# Variants of a minibinder against a Fur family transcriptional regulator

The target is a Fur family transcriptional regulator from Bacillaceae.

Target sequence: MEDEQLVPLLKKRGLRITAQRVLILKTIASLGGHPSAEDIHRELPYMSLPTIYSNLKLFVKLGILKELSHGDAKSKYELFTSQHYHVICKSCGKIADLDYPHLKEVEHAAAQLTNFKVNSHFLGIYGICTTCQEQQQR

Starting minibinder, 87 residues: MSKREEFLRRLKRIVKRLRGNPRLKVEWDDNNVVTVQVGDPDNVVEVMLGGDKVMIVSDELVETFPIDDPAAILRRWVRYVREKLAQ

Every structure and every effect on binding described here is a computed prediction, with nothing measured.

1. The first mutant carries Thr64→Asp, on the binder's fifth strand, and its predicted binding is about the same as that of the starting design, which remains the reference. The threonine hydrogen-bonds to the target's Lys26. Aspartate turns this into a salt bridge, but also brings a negative charge close to the target's Asp3, so the attraction and repulsion may roughly cancel. Elsewhere, binder Arg4 replaces Met48 against target Tyr46, and binder Met55 picks up target Ala19.

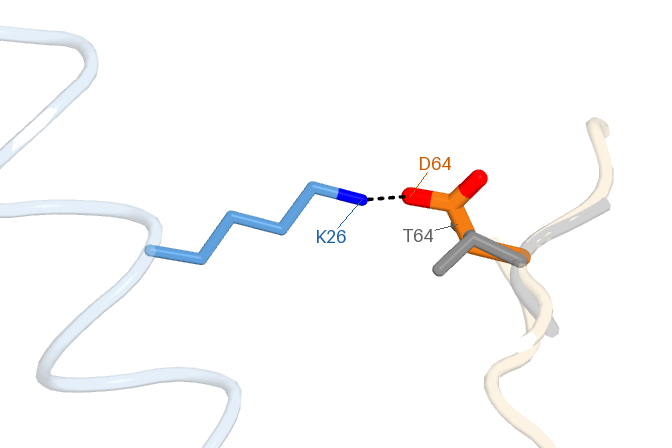
Thr64→Asp beside target Lys26, with the old side chain in gray, the new one in orange and the target residue in blue. These views use one predicted model apiece and draw its polar contacts as dashes; the discussion ignores those that don't recur across predictions.

2. Glu46→Thr, on the third strand, weakens predicted binding. The glutamate does several jobs in the reference: it pairs with the target's Arg16, lies against Thr18 and hydrogen-bonds to the backbone of Ala19. With threonine, the binder can no longer be placed reliably on the target. A short, neutral side chain presumably lacks both the reach and the charge to stand in, and Glu46 stays.

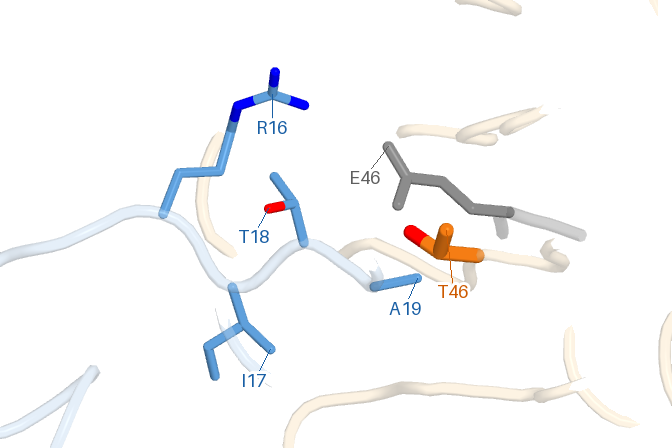
Glu46→Thr with the target's Arg16, Ile17, Thr18 and Ala19.

3. With Val57→Met, on the fourth strand, predicted binding is weaker. Valine rests on the target's Ile17, Thr18 and Ala19, where a loop runs into a helix. The mutant gives no trustworthy complex from which to read new contacts, but a likely explanation is that the compact valine fits this spot and the longer, flexible methionine has nowhere to go.

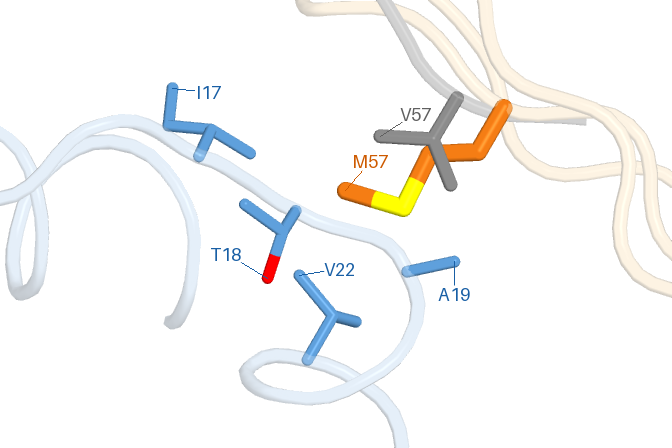
Val57→Met among target residues Ile17, Thr18, Ala19 and Val22.

4. The swap Val62→Glu, on the fifth strand, gives weaker predicted binding. Valine contacts the target's Asp3 and Val22, whereas the glutamate mutant has no well-defined bound position. A carboxylate here would probably sit between another acid and a nonpolar side chain, repelled by one and partly screened from water by the other. The starting design is still the reference.

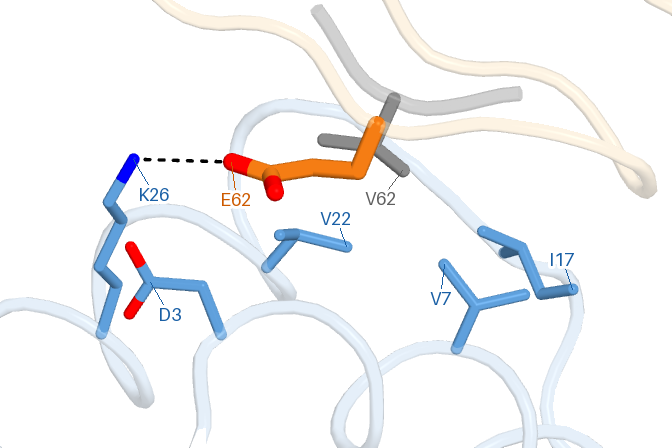
Val62→Glu and the surrounding Asp3, Val7, Ile17, Val22 and Lys26 of the target.

5. Gly50→Phe, on the third strand, makes predicted binding stronger. Glycine only grazes the target's Tyr46, while the phenyl ring reaches its Leu23. Binder Met55 also gains a contact with target Ala19, although binder Met48 loses its contact with Tyr46. Covering more of the target's hydrophobic surface seems to outweigh that loss, and this mutant becomes the reference.

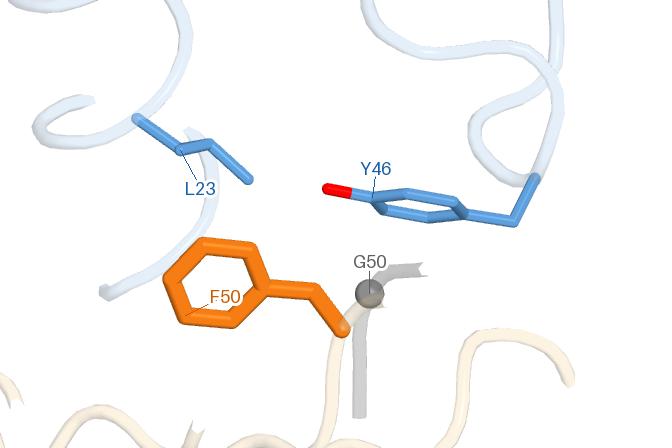
Gly50→Phe next to the target's Leu23 and Tyr46.

6. At the same position, Phe50→Ala gives much stronger predicted binding. Alanine gives up the ring's contact with target Leu23 and settles against Tyr46, and binder Met48 regains the target's Gln20 and Tyr46. A methyl group appears to supply packing that glycine cannot, while leaving the neighbouring methionine room that phenylalanine may have taken. Ala50 is carried forward in the new reference.

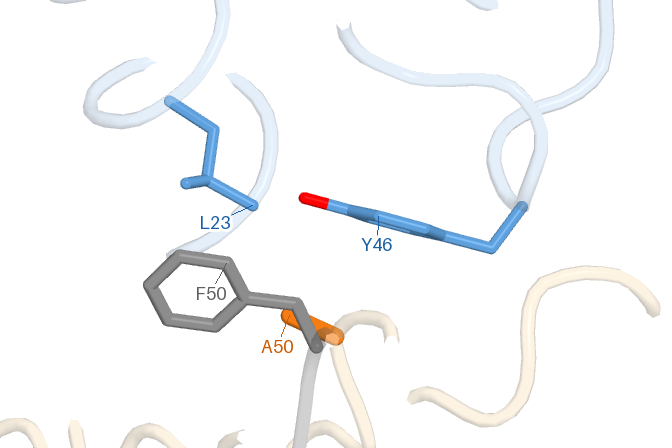
Phe50→Ala with target residues Leu23 and Tyr46.

7. For Val57→His, on the fourth strand, predicted binding is much weaker. In place of the valine's fit against target Ile17, Thr18 and Ala19, there is no dependable arrangement of the two proteins. The imidazole is both larger and more polar, but since the nonpolar methionine also lost ground, size and shape are the likelier common cause.

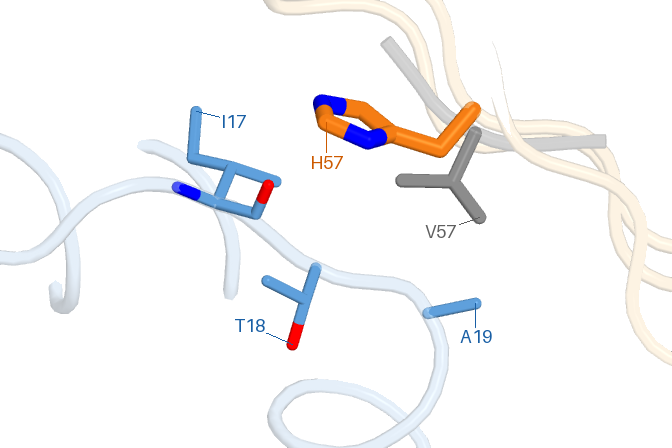
Val57→His alongside the target's Ile17, Thr18 and Ala19.

8. Asn31→His, in a binder loop, leaves predicted binding essentially unchanged. Asparagine hydrogen-bonds to the backbone of target Ser48 and to Thr51. Histidine keeps both bonds, adds one to the Ser48 side chain and leans on the target's Met47 and Ser48. The extra contacts bring no clear benefit, perhaps because asparagine already meets the main polar needs here, so the reference keeps Asn31.

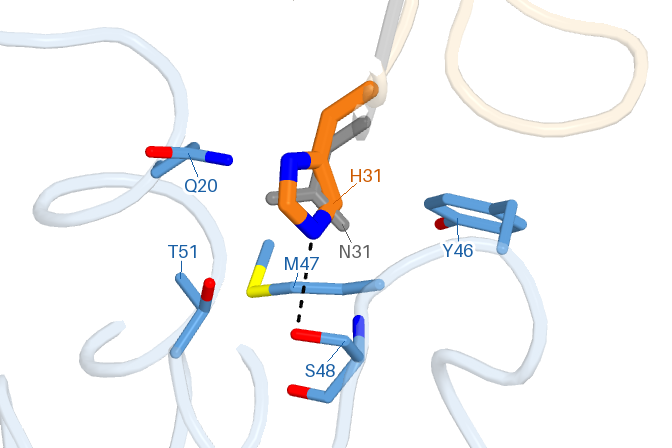
Asn31→His near Gln20, Tyr46, Met47, Ser48 and Thr51 of the target.

9. The mutant with Ala71→Ser, in the binder's second helix, is level with the reference in predicted binding. Neither residue makes a lasting contact with the target, so the added hydroxyl has no obvious way to contribute. The swap is not kept.

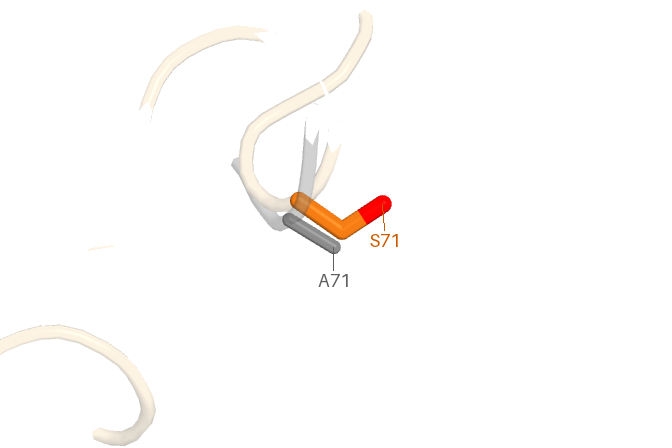
Ala71→Ser, with no target residue near enough to be drawn.

10. Ala50→Val, on the third strand, makes predicted binding much weaker. Valine keeps the alanine's contact with target Tyr46 and adds Leu23, but binder Met48 comes away from Tyr46 and binder Met55 from target Ala19. The branched side chain may act as a wedge, making its own contacts at the expense of the packing around it.

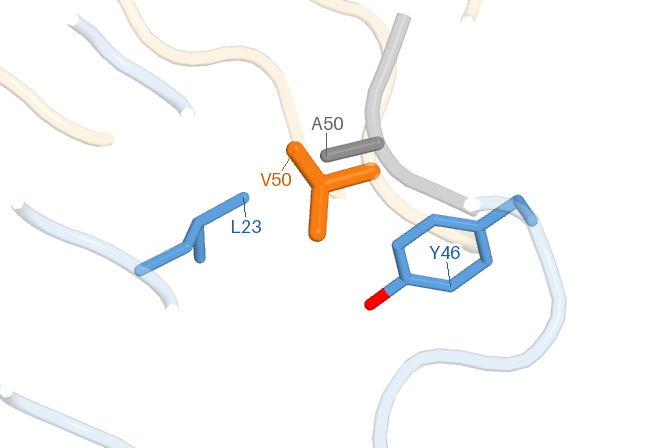
Ala50→Val beside Leu23 and Tyr46 of the target.

11. With Arg82→Lys, in the second helix, predicted binding hardly moves. The swap preserves the positive charge at a position where neither side chain steadily engages the target, which fits the neutral result. Arg82 stays in the reference.

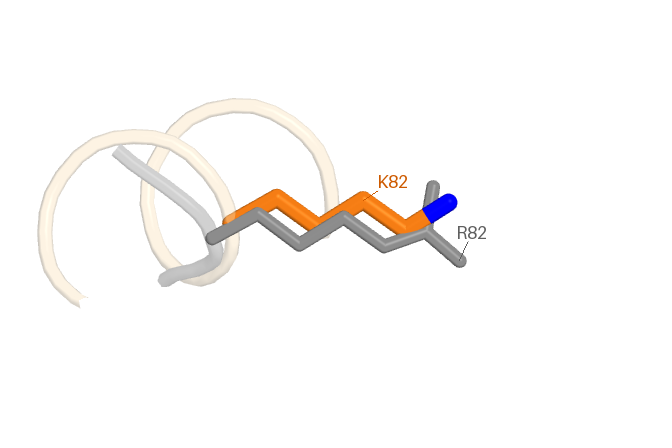
Arg82→Lys, with the target too distant for any of its residues to appear.

12. Gly51→Tyr, in the loop after the third strand, leads to far weaker predicted binding. Glycine just brushes the target's Tyr46, and the new ring packs against it. Binder Thr64 gains a hydrogen bond to target Lys26, but binder Val44 loses target Arg16 and binder Met55 loses target Ala19. Changes this widespread suggest that the ring shifts the whole sheet on the target. The loop may also need the backbone freedom of glycine.

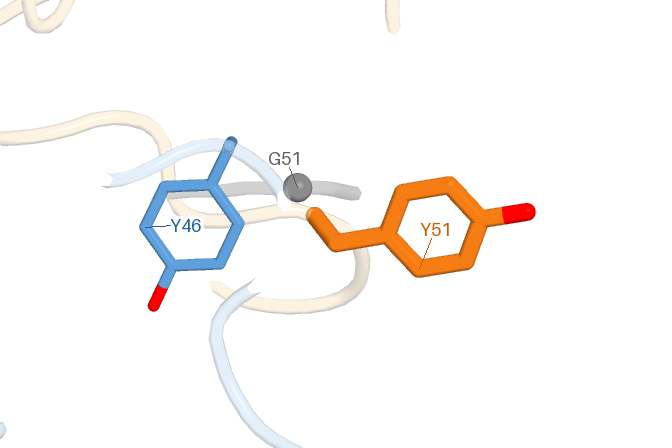
Gly51→Tyr and the target's Tyr46.

13. Val57→Phe, on the fourth strand, leaves predicted binding much weaker. The valine's seat on target Ile17, Thr18 and Ala19 gives way to a complex too uncertain to interpret. Phenylalanine is thoroughly hydrophobic, so together with methionine and histidine it suggests that this site has little room for anything larger than valine, whatever its polarity.

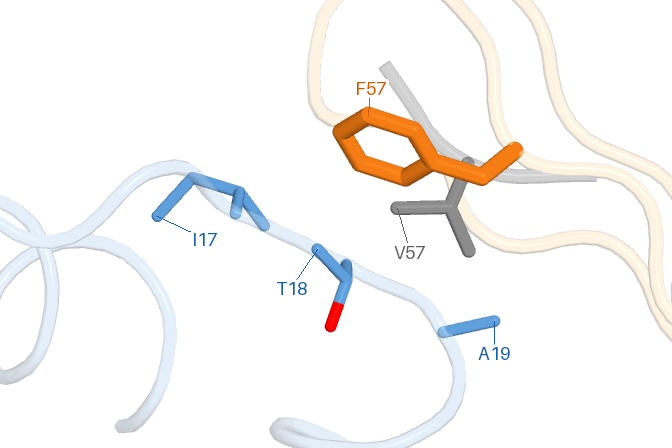
Val57→Phe with Ile17, Thr18 and Ala19 of the target.

14. In the Ala50→Leu mutant, changed on the third strand, predicted binding is far weaker. Alanine sits against target Tyr46, but with leucine no convincing docking emerges. Crowding between the target's Leu23 and Tyr46 is a reasonable guess, though there are no reliable new contacts to check it against.

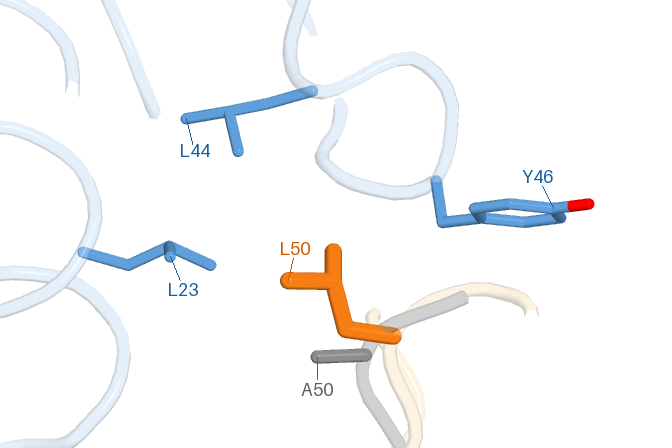
Ala50→Leu among the target's Leu23, Leu44 and Tyr46.

15. Asp59→Gly, in the loop between the fourth and fifth strands, strengthens predicted binding. Aspartate makes a backbone hydrogen bond to target Lys11, whereas glycine only skims target Ile17. The gain appears next door, where binder Glu60 now lies against the target's Val7 and Lys11 and forms a salt bridge with that lysine. Glycine probably lets the loop bend so as to present Glu60, at the cost of binder Val57's contact with target Thr18 and binder Val62's with target Asp3. This mutant, carrying Ala50 and Gly59, becomes the reference.

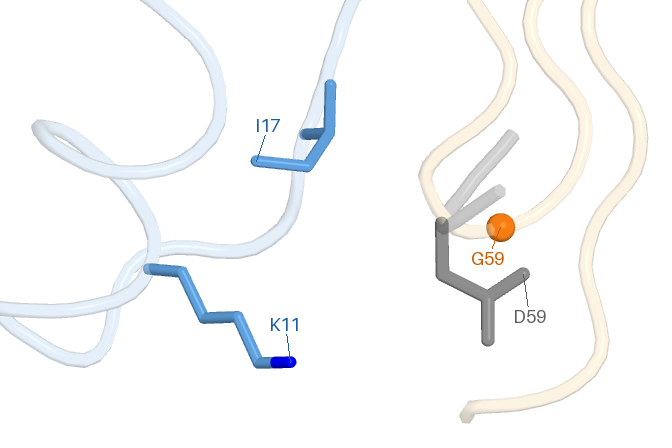
Asp59→Gly near target residues Lys11 and Ile17.

16. With Ala50→Ile, on the third strand, predicted binding becomes much weaker. Isoleucine contacts target Leu23 instead of Tyr46, and binder Met48 loses Tyr46 as well, while binder Asn31 gains a contact with target Met47. Phenylalanine and valine also parted Met48 from that tyrosine. Since the first mutant lost the same contact without penalty, its loss may be a sign of crowding at position 50 more than the whole cause.

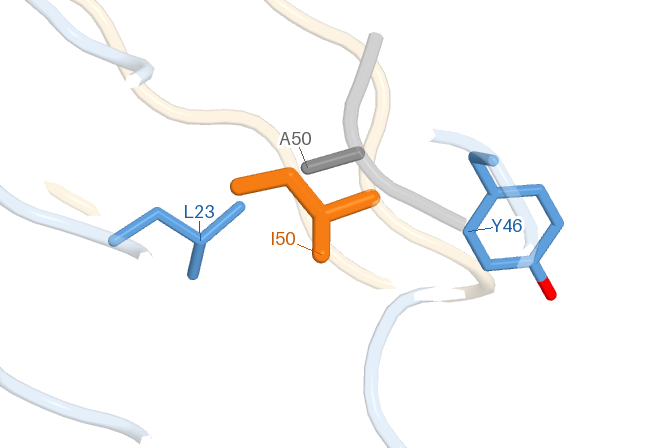
Ala50→Ile shown with the target's Leu23 and Tyr46.

17. Val44→Ile, on the third strand, makes no appreciable difference to predicted binding. Valine scarcely reaches the target's Arg16, and the extra carbon of isoleucine brings it into proper contact. A little more packing against a flexible, charged side chain is probably worth little, and the reference retains Val44.

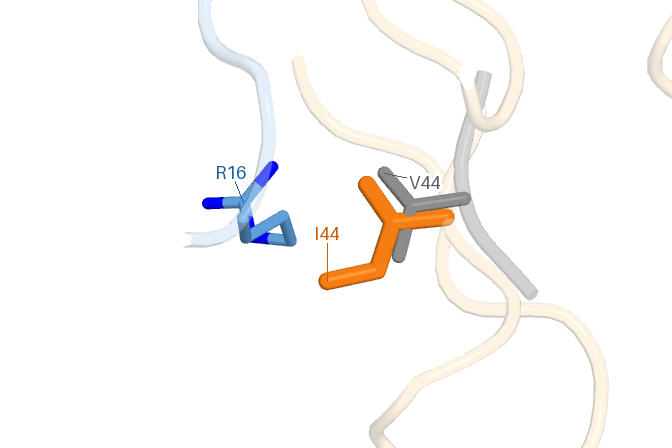
Val44→Ile next to target Arg16.

18. The swap Gly59→Ile, in the loop after the fourth strand, gives much weaker predicted binding. The light touch on target Ile17 is replaced by the arrangement seen with aspartate: the backbone hydrogen bond to target Lys11 returns, binder Val57 regains target Thr18 and binder Val62 regains target Asp3. Binder Glu60 loses its packing on the target's Val7 and Lys11, and its salt bridge too. That two such different side chains behave alike suggests that the advantage of glycine lies in the backbone shape it allows, more than in the removal of a charge.

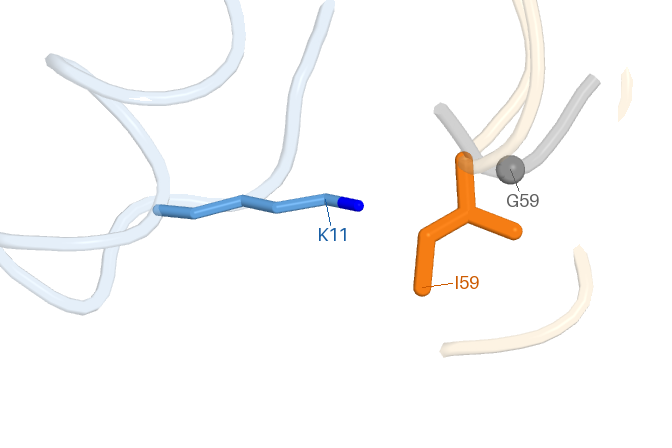
Gly59→Ile beside the target's Lys11.

19. Thr64→Glu, on the fifth strand, leaves predicted binding about where it was. In the current reference the threonine has no persistent partner on the target, and glutamate forms a salt bridge with target Lys26. Binder Asn31 also picks up target Met47. As with aspartate here, the ion pair brings no clear gain, possibly because water solvates the two charges about as well as they satisfy each other. The swap is not carried forward.

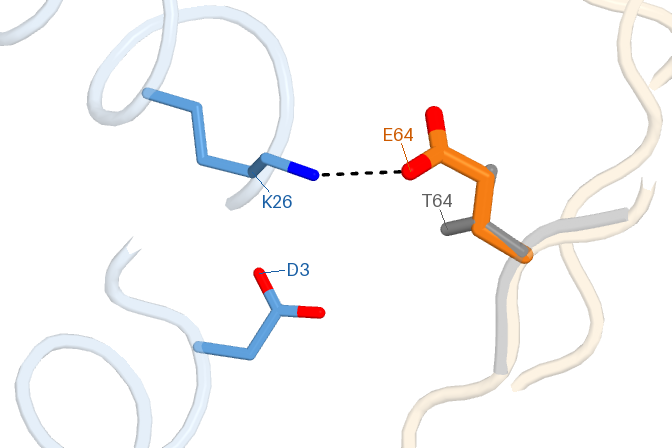
Thr64→Glu with Asp3 and Lys26 of the target.

The best design of the series is mutant 15, which differs from the start by Gly50→Ala and Asp59→Gly. Its predicted binding is much stronger than that of the starting design, and its interface is modelled with confidence.

Final sequence: MSKREEFLRRLKRIVKRLRGNPRLKVEWDDNNVVTVQVGDPDNVVEVMLAGDKVMIVSGELVETFPIDDPAAILRRWVRYVREKLAQ

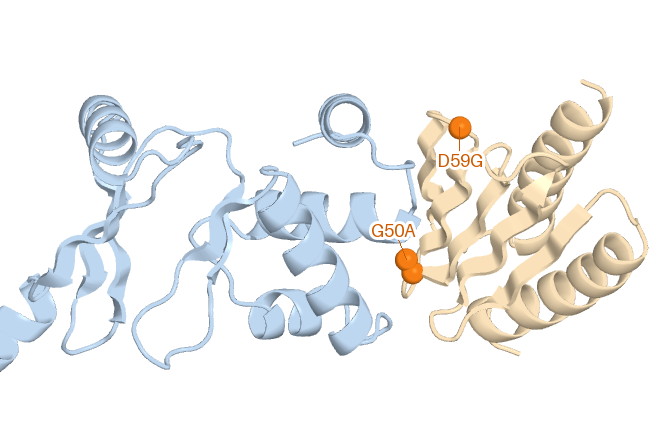
The whole final complex, with the target in pale blue, the binder in pale orange and the side chains that differ from the start as orange spheres.

Against this target, the predictions favor a sheet of closely fitted nonpolar side chains laid over the helix bearing Ala19, Gln20, Val22 and Leu23 and over the nearby Tyr46. The binder's Met48 and Met55 cover the middle of that surface and Val33 meets target Gln20, although none of the three was varied. Binder position 50 does best with alanine, whose methyl group meets target Tyr46. Valine is preferred at position 57, over target Ile17 and Ala19, and at position 62, over target Val22.

Around this core, the predictions favor a few polar anchors. Binder Glu46 reaches the backbone of target Ala19, and either asparagine or histidine at position 31 hydrogen-bonds to the target's Ser48 and Thr51. Binder Glu60 pairs with target Lys11, apparently with the help of glycine at position 59.

The swaps to avoid are those that put more than a methyl group at binder position 50, enlarge Val57, shorten and neutralize Glu46, place an acid at position 62, or replace Gly51 or Gly59 with a bulky residue. Extra contacts from positions 31, 44 and 64 make little predicted difference, so the best prospects lie with side chains that fit the target and leave their neighbours free to do the same.